Client: The target is a tetratricopeptide repeat-containing protein from Noviherbaspirillum humi.

Target sequence: MPTLASYHDRDLARQILLCAAERDPGNALHYLGLGDLCFSEGRLPEAKFNYRFAILLAPRDARGYARLGMAYERSGQYRFARTYYRKARFLSPGVTQYGFAIQRVALKCREDVDNEPY

Starting binder: MKEKEFKKFLKEFGEVVRKDFLEYYNAAASGKAKTPLSKKALEANLKLFEIDIEESDEFSEKQKKELIKELEKAKKEITKYFKEVEKLLKKKK

Predicted structure:
């Protein structure tokens, strides 16, 4: 289990990011950070919500797509995860982790789906 | 995409869109959500689904129209729930 100090640090970081997002609502980085905190706490729908907002504010930043892919993968929605990981790789082809992520979720798509084409 | 495969995906798409929003709204209504609700963020989230459909190379134009119809149906349901959640948050004051 996470320590009490770990939970307190996340609450403080969240407060800082919420304040920053109010003062600078066009900055995608605040929403990426809020999404990351939600993701780390297992709040996957909330994480996806923040990641999508970040993508709309910074549509050429691969990080939003990669993180949204991670949230979909953890939710078991592998076709959606692959779509967003592929977008991240297209935007940042030098980041090898995106290629590995695509391969990982593609295996999950096949395991589920001789009868459920992607 | 082949029609049998597309019918399965269309159902999954509709379920995913609704799930992503409704679970967050239920958490907000019960005081479990940590991110404040925002109409602007709601509109941005729905817009991304629309953009993803239009930019996809996996679907025929007929299939894209069907996905847009399903998205519009989900948007009505999601918008209704957003208003209900706003009412609940006002009552908790």
């Amino acid at each position: 289990m996470p320590t009490l100090a770990s939970y307190h640090d996340r609450d403080l970081a969240r407060q800082i990011l919420l304040c920053a997002a109010e003062r600078d609502p066009g900055n995608a980085l605040h929403y990426l950070g809020l999404g990351d905190l939600c993701f780390s706490e297992g709040r996957l729908p909330e994480a996806k919500f923040n990641y999508r907002f970040a993508i709309l504010l910074a549509p050429r930043d691969a990080r939003g797509y990669a993180r949204l892919g991670m949230a979909y993968e953890r939710s078991g929605q592998y076709r959606f995860a692959r779509t967003y990981y592929r977008k991240a790789r297209f935007l940042s082809p030098g980041v090898t982790q995106y290629g590995f992520a695509i391969q990982r979720v593609a295996l999950k798509c096949r395991e589920d789906v001789d009868n459920e084409p992607y | 995409m082949k029609e049998k495969e597309f019918k399965k995906f269309l159902k999954e798409f509709g379920e995913v869109v609704r799930k992503d929003f409704l679970e967050y709204y239920n958490a907000a209504a019960s005081g479990k959500a940590k991110t404040p609700l925002s109409k602007k963020a709601l509109e941005a989230n729905l817009k991304l689904f629309e953009i993803d459909i239009e930019e996809s190379d996996e679907f025929s134009e007929k299939q894209k129209k069907e996905l847009i119809k399903e998205l519009e149906k989900a948007k009505k349901e999601i918008t209704k729930y957003f208003k209900e959640v706003e009412k609940l948050l006002k009552k908790k004051k």

Consultant: The complexes are modeled, so every structure and binding outcome is a prediction rather than a measurement.

Client: The first step is F21→L, in the binder's first helix, where the phenylalanine rests against the target's F49. What happens?

Consultant: The design is predicted to bind more weakly, so the starting binder remains the parent, the design that mutations build on. Leucine still meets target F49, and binder L42 joins it, but an aromatic ring probably covers that residue better.

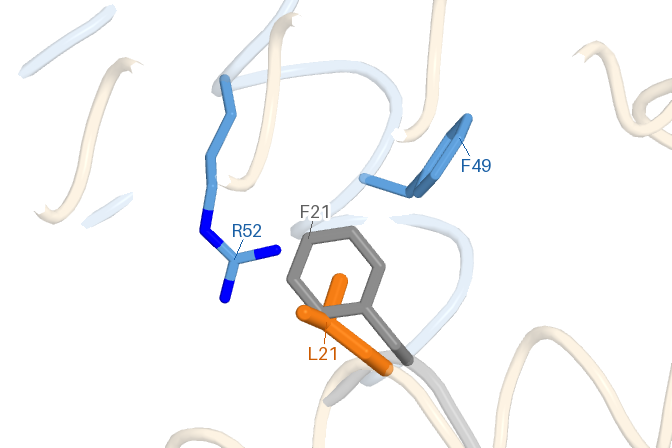
F21→L beside target F49 and R52, with the old side chain gray, the new one orange and target residues blue. Here and below, any dashes link polar atoms that lie close in one sampled model; a bond that most other predictions lack is treated as absent in the text.

Client: What about K34→M? This loop lysine lies against the target's R14 and R43, also positive, while its backbone hydrogen-bonds to target E46.

Consultant: Computed binding is about the same, and the parent stays. Methionine keeps those contacts without the like charge and also reaches target L37, C38 and E41. Binder V16 and T35 each lose some packing, which may offset any benefit.

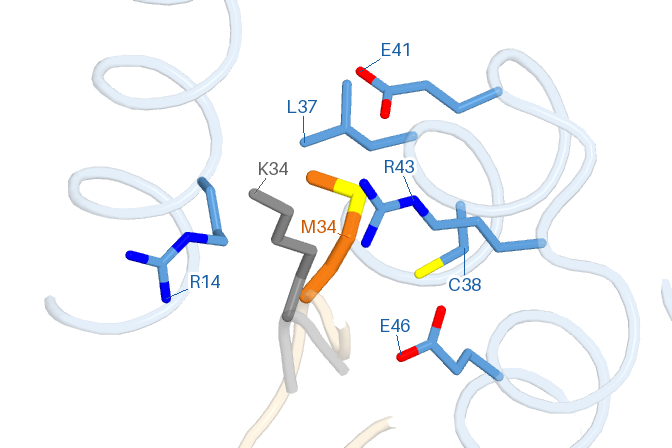
K34→M among target R14, L37, C38, E41, R43 and E46.

Client: Next is F9→Y/V16→I/L22→F, all in the first helix. F9 touches target F80, V16 touches target Y72, Q77 and F80, and L22 has no stable contact with the target.

Consultant: This is predicted to bind more tightly and becomes the parent. Y9 adds target R79 to its F80 contact, while I16 keeps Q77 and F80 but loses Y72. F22 stays off the interface. Slightly larger side chains may fit better around target F80, though no single mutation can take the credit.

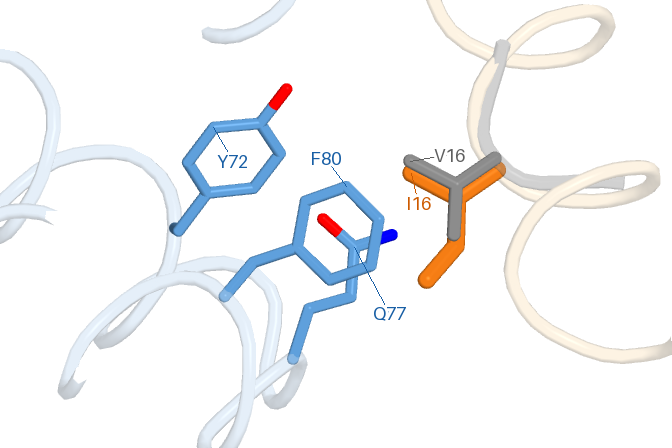
V16→I with target Y72, Q77 and F80.

Client: And F13→L/R18→D/L46→F? F13, in the first helix, leans on target F80. Neither R18 in that helix nor L46 in the second engages the target consistently.

Consultant: That gives a large predicted loss, and the parent is unchanged. L13 still reaches target F80, but the binder shifts position. Its D20 loses a hydrogen bond to target Y72, and its A41 leaves target F49 and F53. Any of the three mutations could contribute.

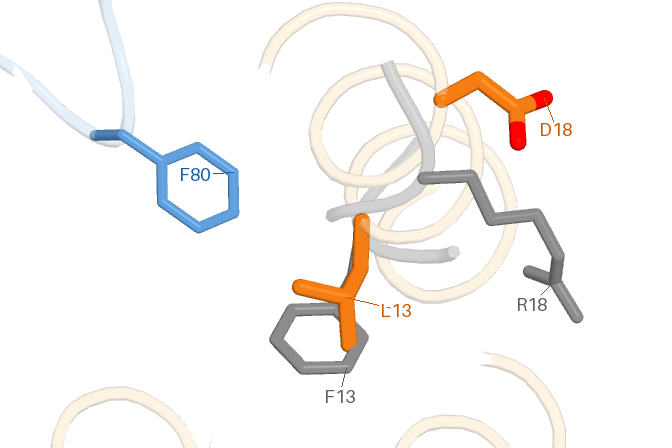
F13→L and R18→D, shown with target F80.

Client: How does E15→S fare? That first-helix glutamate has no regular partner on the target.

Consultant: Computed binding goes up, and S15 is carried forward. Serine has no regular partner either, so the contacts don't explain the gain.

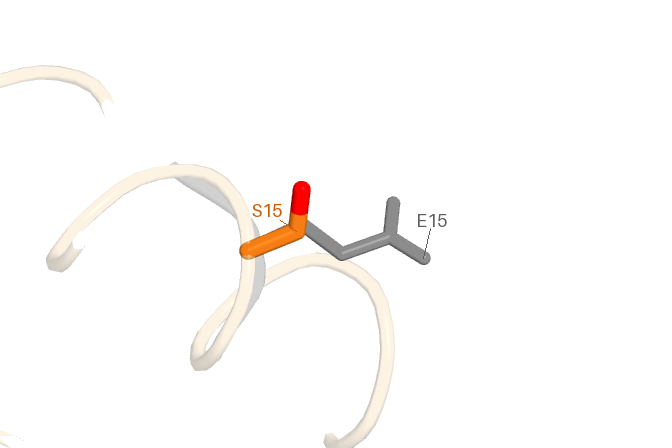
E15→S, with no target residue near enough to draw.

Client: Then comes L46→F/E58→S. L46 is off the interface, and E58, in a loop, only grazes target R86.

Consultant: The pair is predicted to bind much worse and is dropped. Neither new residue holds a contact with the target, yet binder P36 loses target L18 and binder A41 loses target F49. The bulkier ring might disturb the binder's own packing, or the glutamate's charge might be missed near R86; this step can't separate them.

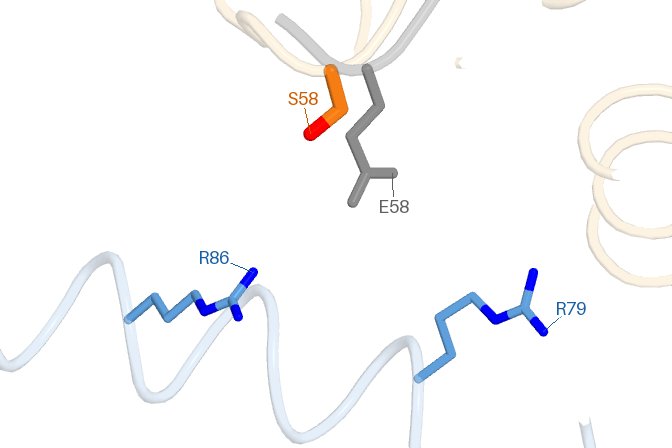
E58→S with target R79 and R86.

Client: What of F13→L/A74→K? F13 sits against target F80, while A74, in the third helix, makes no lasting target contact.

Consultant: It is predicted to weaken binding, so the parent stands. L13 keeps target F80, and K74 finds no partner. Binder I16 gains target Y72, but D20 again loses its hydrogen bond to that tyrosine, and binder K8 comes near the like-charged target R79. A smaller residue at 13 may change how the helix sits.

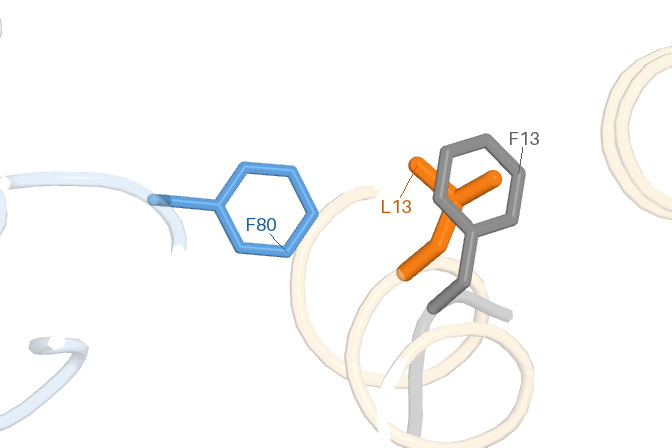
F13→L next to target F80.

Client: Now R18→D/A74→K, at two positions without steady contact with the target?

Consultant: Here there is a predicted gain, and both mutations enter the parent. Neither new residue engages the target, although binder I16 regains target Y72, so the effect is presumably indirect. Each appeared earlier alongside F13→L, which suggests that their companions caused those predicted losses.

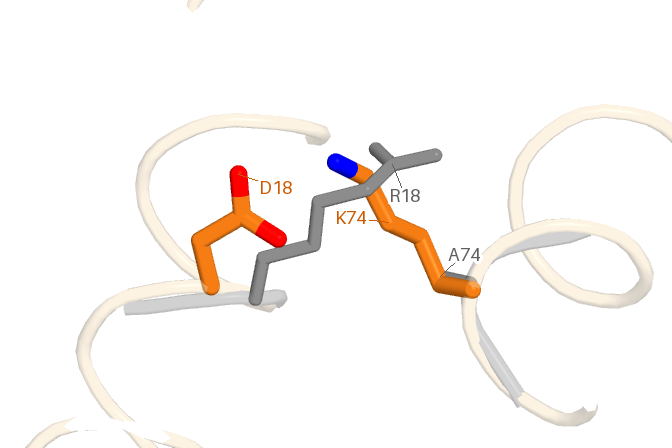
R18→D and A74→K, with no target residue within drawing range.

Client: On that parent, what does F13→L/L46→F do? F13 contacts target F80, and L46 remains outside the interface.

Consultant: Computed binding goes down sharply, and neither is kept. L13 retains target F80, while F46 has no stable target contact. Binder D20 now lies against target P45 and K48, giving up its packing on R52 and its hydrogen bond to Y72. That bond has gone in every step with L13, hinting that F13 helps position D20.

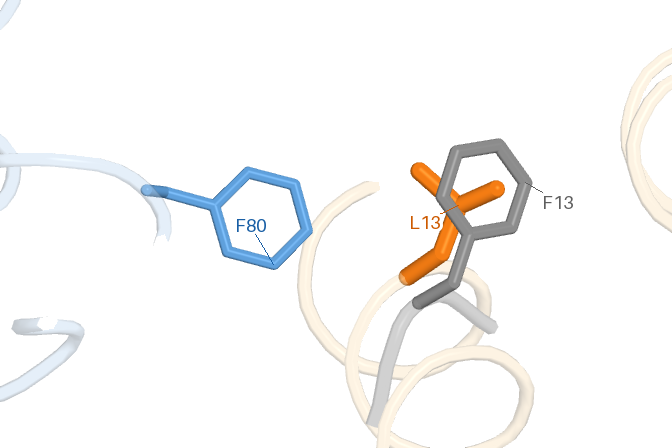
F13→L and the target's F80.

Client: Suppose F21→L is made on this parent, where the ring still lies against target F49?

Consultant: This time it is predicted to bind far more weakly, so F21 stays. Leucine still touches target F49, and binder K40 and K47 pick up target F53 and L56, respectively. With the mutation unfavorable by itself in two backgrounds, ring-against-ring packing seems worth more than those added contacts.

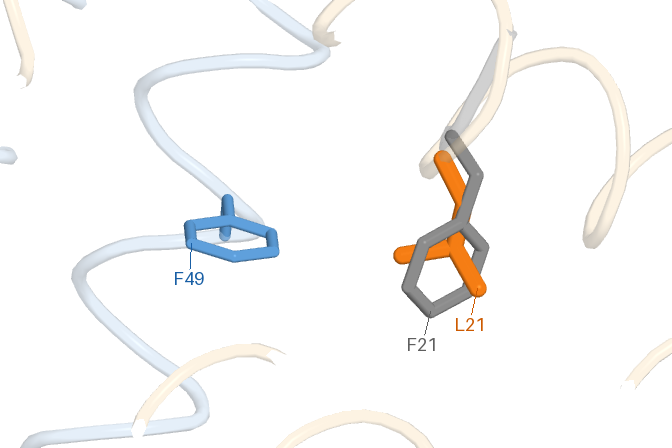
F21→L against target F49.

Client: How about Y24→W/A41→E? Y24, in the first helix, touches target E46 and F49; A41, in the second, touches target F49 and F53.

Consultant: The predicted loss is large, and the parent is retained. W24 keeps both partners, but E41 keeps only target F53. Binder N45 loses its hydrogen bond to the backbone of target F49, and binder D20 and P36 lose packing. Tryptophan may be too bulky, or a charged glutamate may suit this aromatic patch poorly.

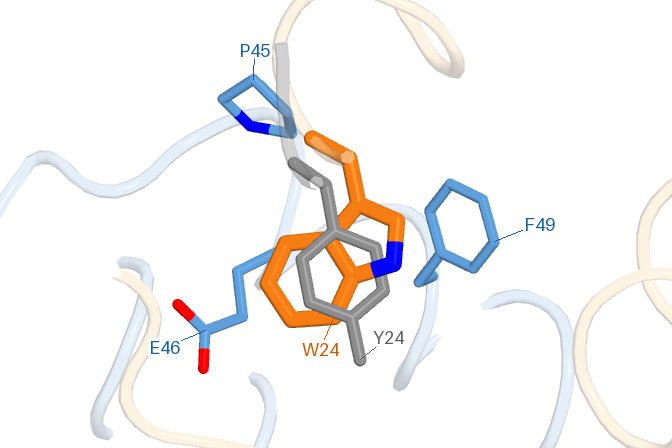
Y24→W with target P45, E46 and F49.

Client: Next, Y9→F/I51→E. Y9 rests on target R79 and F80, and I51, in the second helix, just brushes target L56.

Consultant: Together they are predicted to weaken binding greatly and are set aside. F9 has the same partners as tyrosine, while E51 holds no target contact and binder L48 loses target L56. A charge beside that hydrophobic contact is a plausible cause, although the missing tyrosine hydroxyl could also matter.

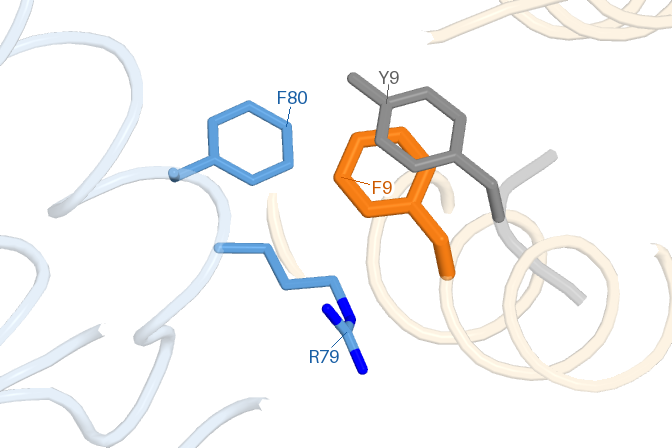
Y9→F beside target R79 and F80.

Client: What happens with E43→K/L46→F/E66→Q? The first two are in the second helix and the other in the third, all without a persistent target contact.

Consultant: Predicted binding hardly moves, so the parent stays. The new residues remain off the interface, while binder K40 gains target F53 and binder L42 gains target F49. F46 therefore doesn't always bring a predicted loss; its effect may depend on the accompanying mutations.

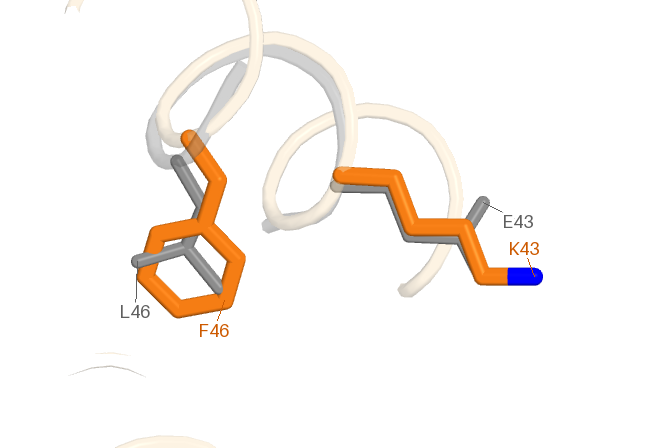
E43→K and L46→F, with no target residue close enough to show.

Client: And E66→Q alone, at that third-helix position outside the interface?

Consultant: Computed binding is essentially unchanged, and the mutation isn't adopted. Glutamine makes no steady target contact either, so this charge appears to matter little.

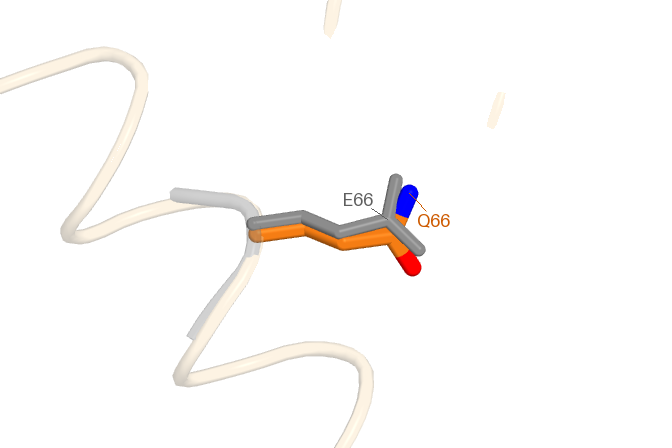
E66→Q, with no target residue near enough to appear.

Client: What about K8→L/N45→W? K8, in the first helix, forms a salt bridge with target E116. N45, in the second, nestles against target F49 and R52, hydrogen-bonding to R52 and to the backbone of F49.

Consultant: The design is predicted to bind far worse and doesn't replace the parent. L8 trades target E116 for R79. W45 touches the same residues as asparagine but makes neither hydrogen bond. Binder D20 loses its salt bridge to target R52, and binder F21 loses target F49, though binder E5 and E12 gain salt bridges. Tryptophan probably crowds this site, but the lost K8 salt bridge may contribute too.

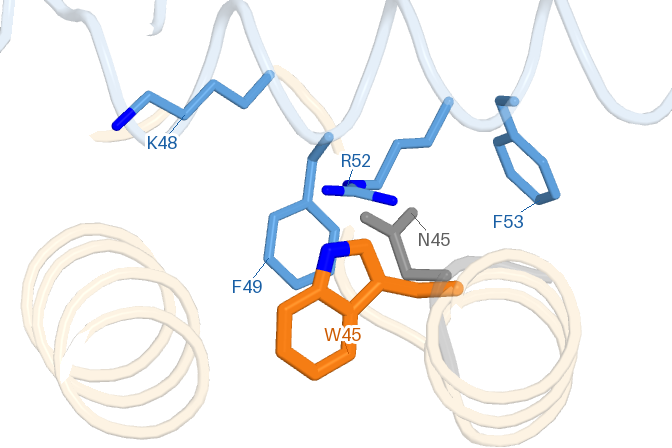
N45→W among target K48, F49, R52 and F53.

Client: How does F13→L/F21→L/E43→K turn out? F13 and F21 touch target F80 and F49, respectively, and E43 has no stable target partner.

Consultant: Computed binding goes down steeply, and the parent stands. L13 keeps target F80, but neither L21 nor K43 holds a target contact. The bond from binder D20 to target Y72 disappears again, binder A44 leaves target L56, and binder E5 switches its salt bridge from target R79 to R82. Removing both rings likely loosens the first helix's fit.

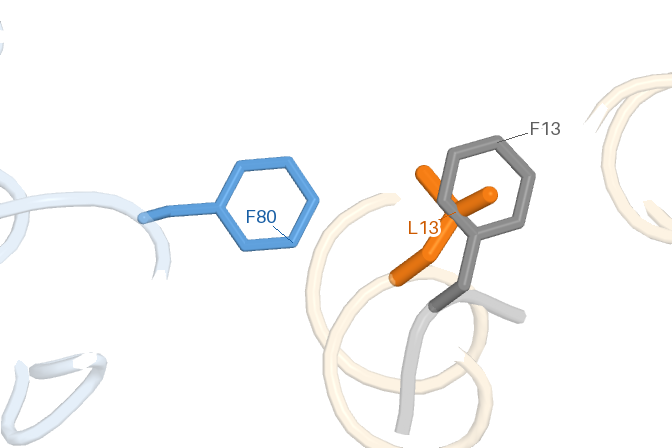
F13→L shown against target F80.

Client: Which design is best overall?

Consultant: The parent carrying F9→Y/E15→S/V16→I/R18→D/L22→F/A74→K, which is predicted to bind far more tightly than the starting binder.

Its sequence is: MKEKEFKKYLKEFGSIVDKDFFEYYNAAASGKAKTPLSKKALEANLKLFEIDIEESDEFSEKQKKELIKELEKKKKEITKYFKEVEKLLKKKK

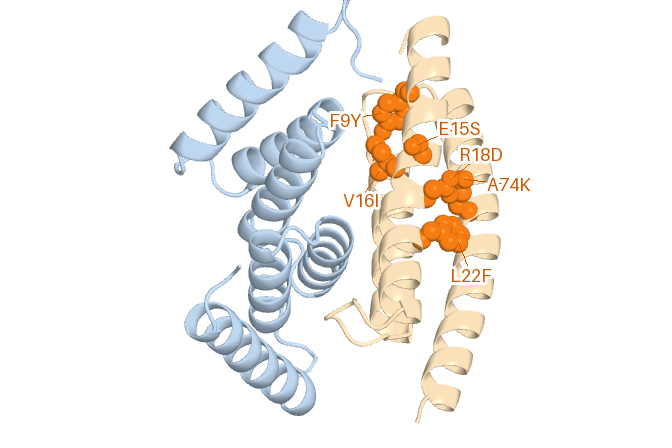
The whole final complex, with the target pale blue, the binder pale orange and side chains that differ from the start as orange spheres.

Client: So what does this target want from a binder?

Consultant: The predictions favor aromatic and hydrophobic cover for two target phenylalanines: binder Y9, F13 and I16 around F80, and binder F21, Y24 and Y25 around F49. Along the second helix, small A41 and A44 and aliphatic L48 fit the patch formed by target F49, F53, I55 and L56.

They also favor keeping the polar anchors. Acidic D20 pairs with target K48 and R52 and hydrogen-bonds to Y72, compact N45 bonds to target R52 and the F49 backbone, and the loop's T35 bonds to target E46 and N50. Binder E5, K8 and D52 complement the charges of target R79, E116 and K87, respectively. Away from the interface, S15 and the D18/K74 pair are favored for reasons the contacts leave unclear.

The clearest thing to avoid is leucine at binder position 21, followed by leucine at 13, which accompanies a predicted loss in every combination tried. Tryptophan at 24 or 45, glutamate at 41 or 51 and leucine at 8 also look risky, though each is seen only with another mutation, and phenylalanine at 46 is tolerated in just one of its combinations.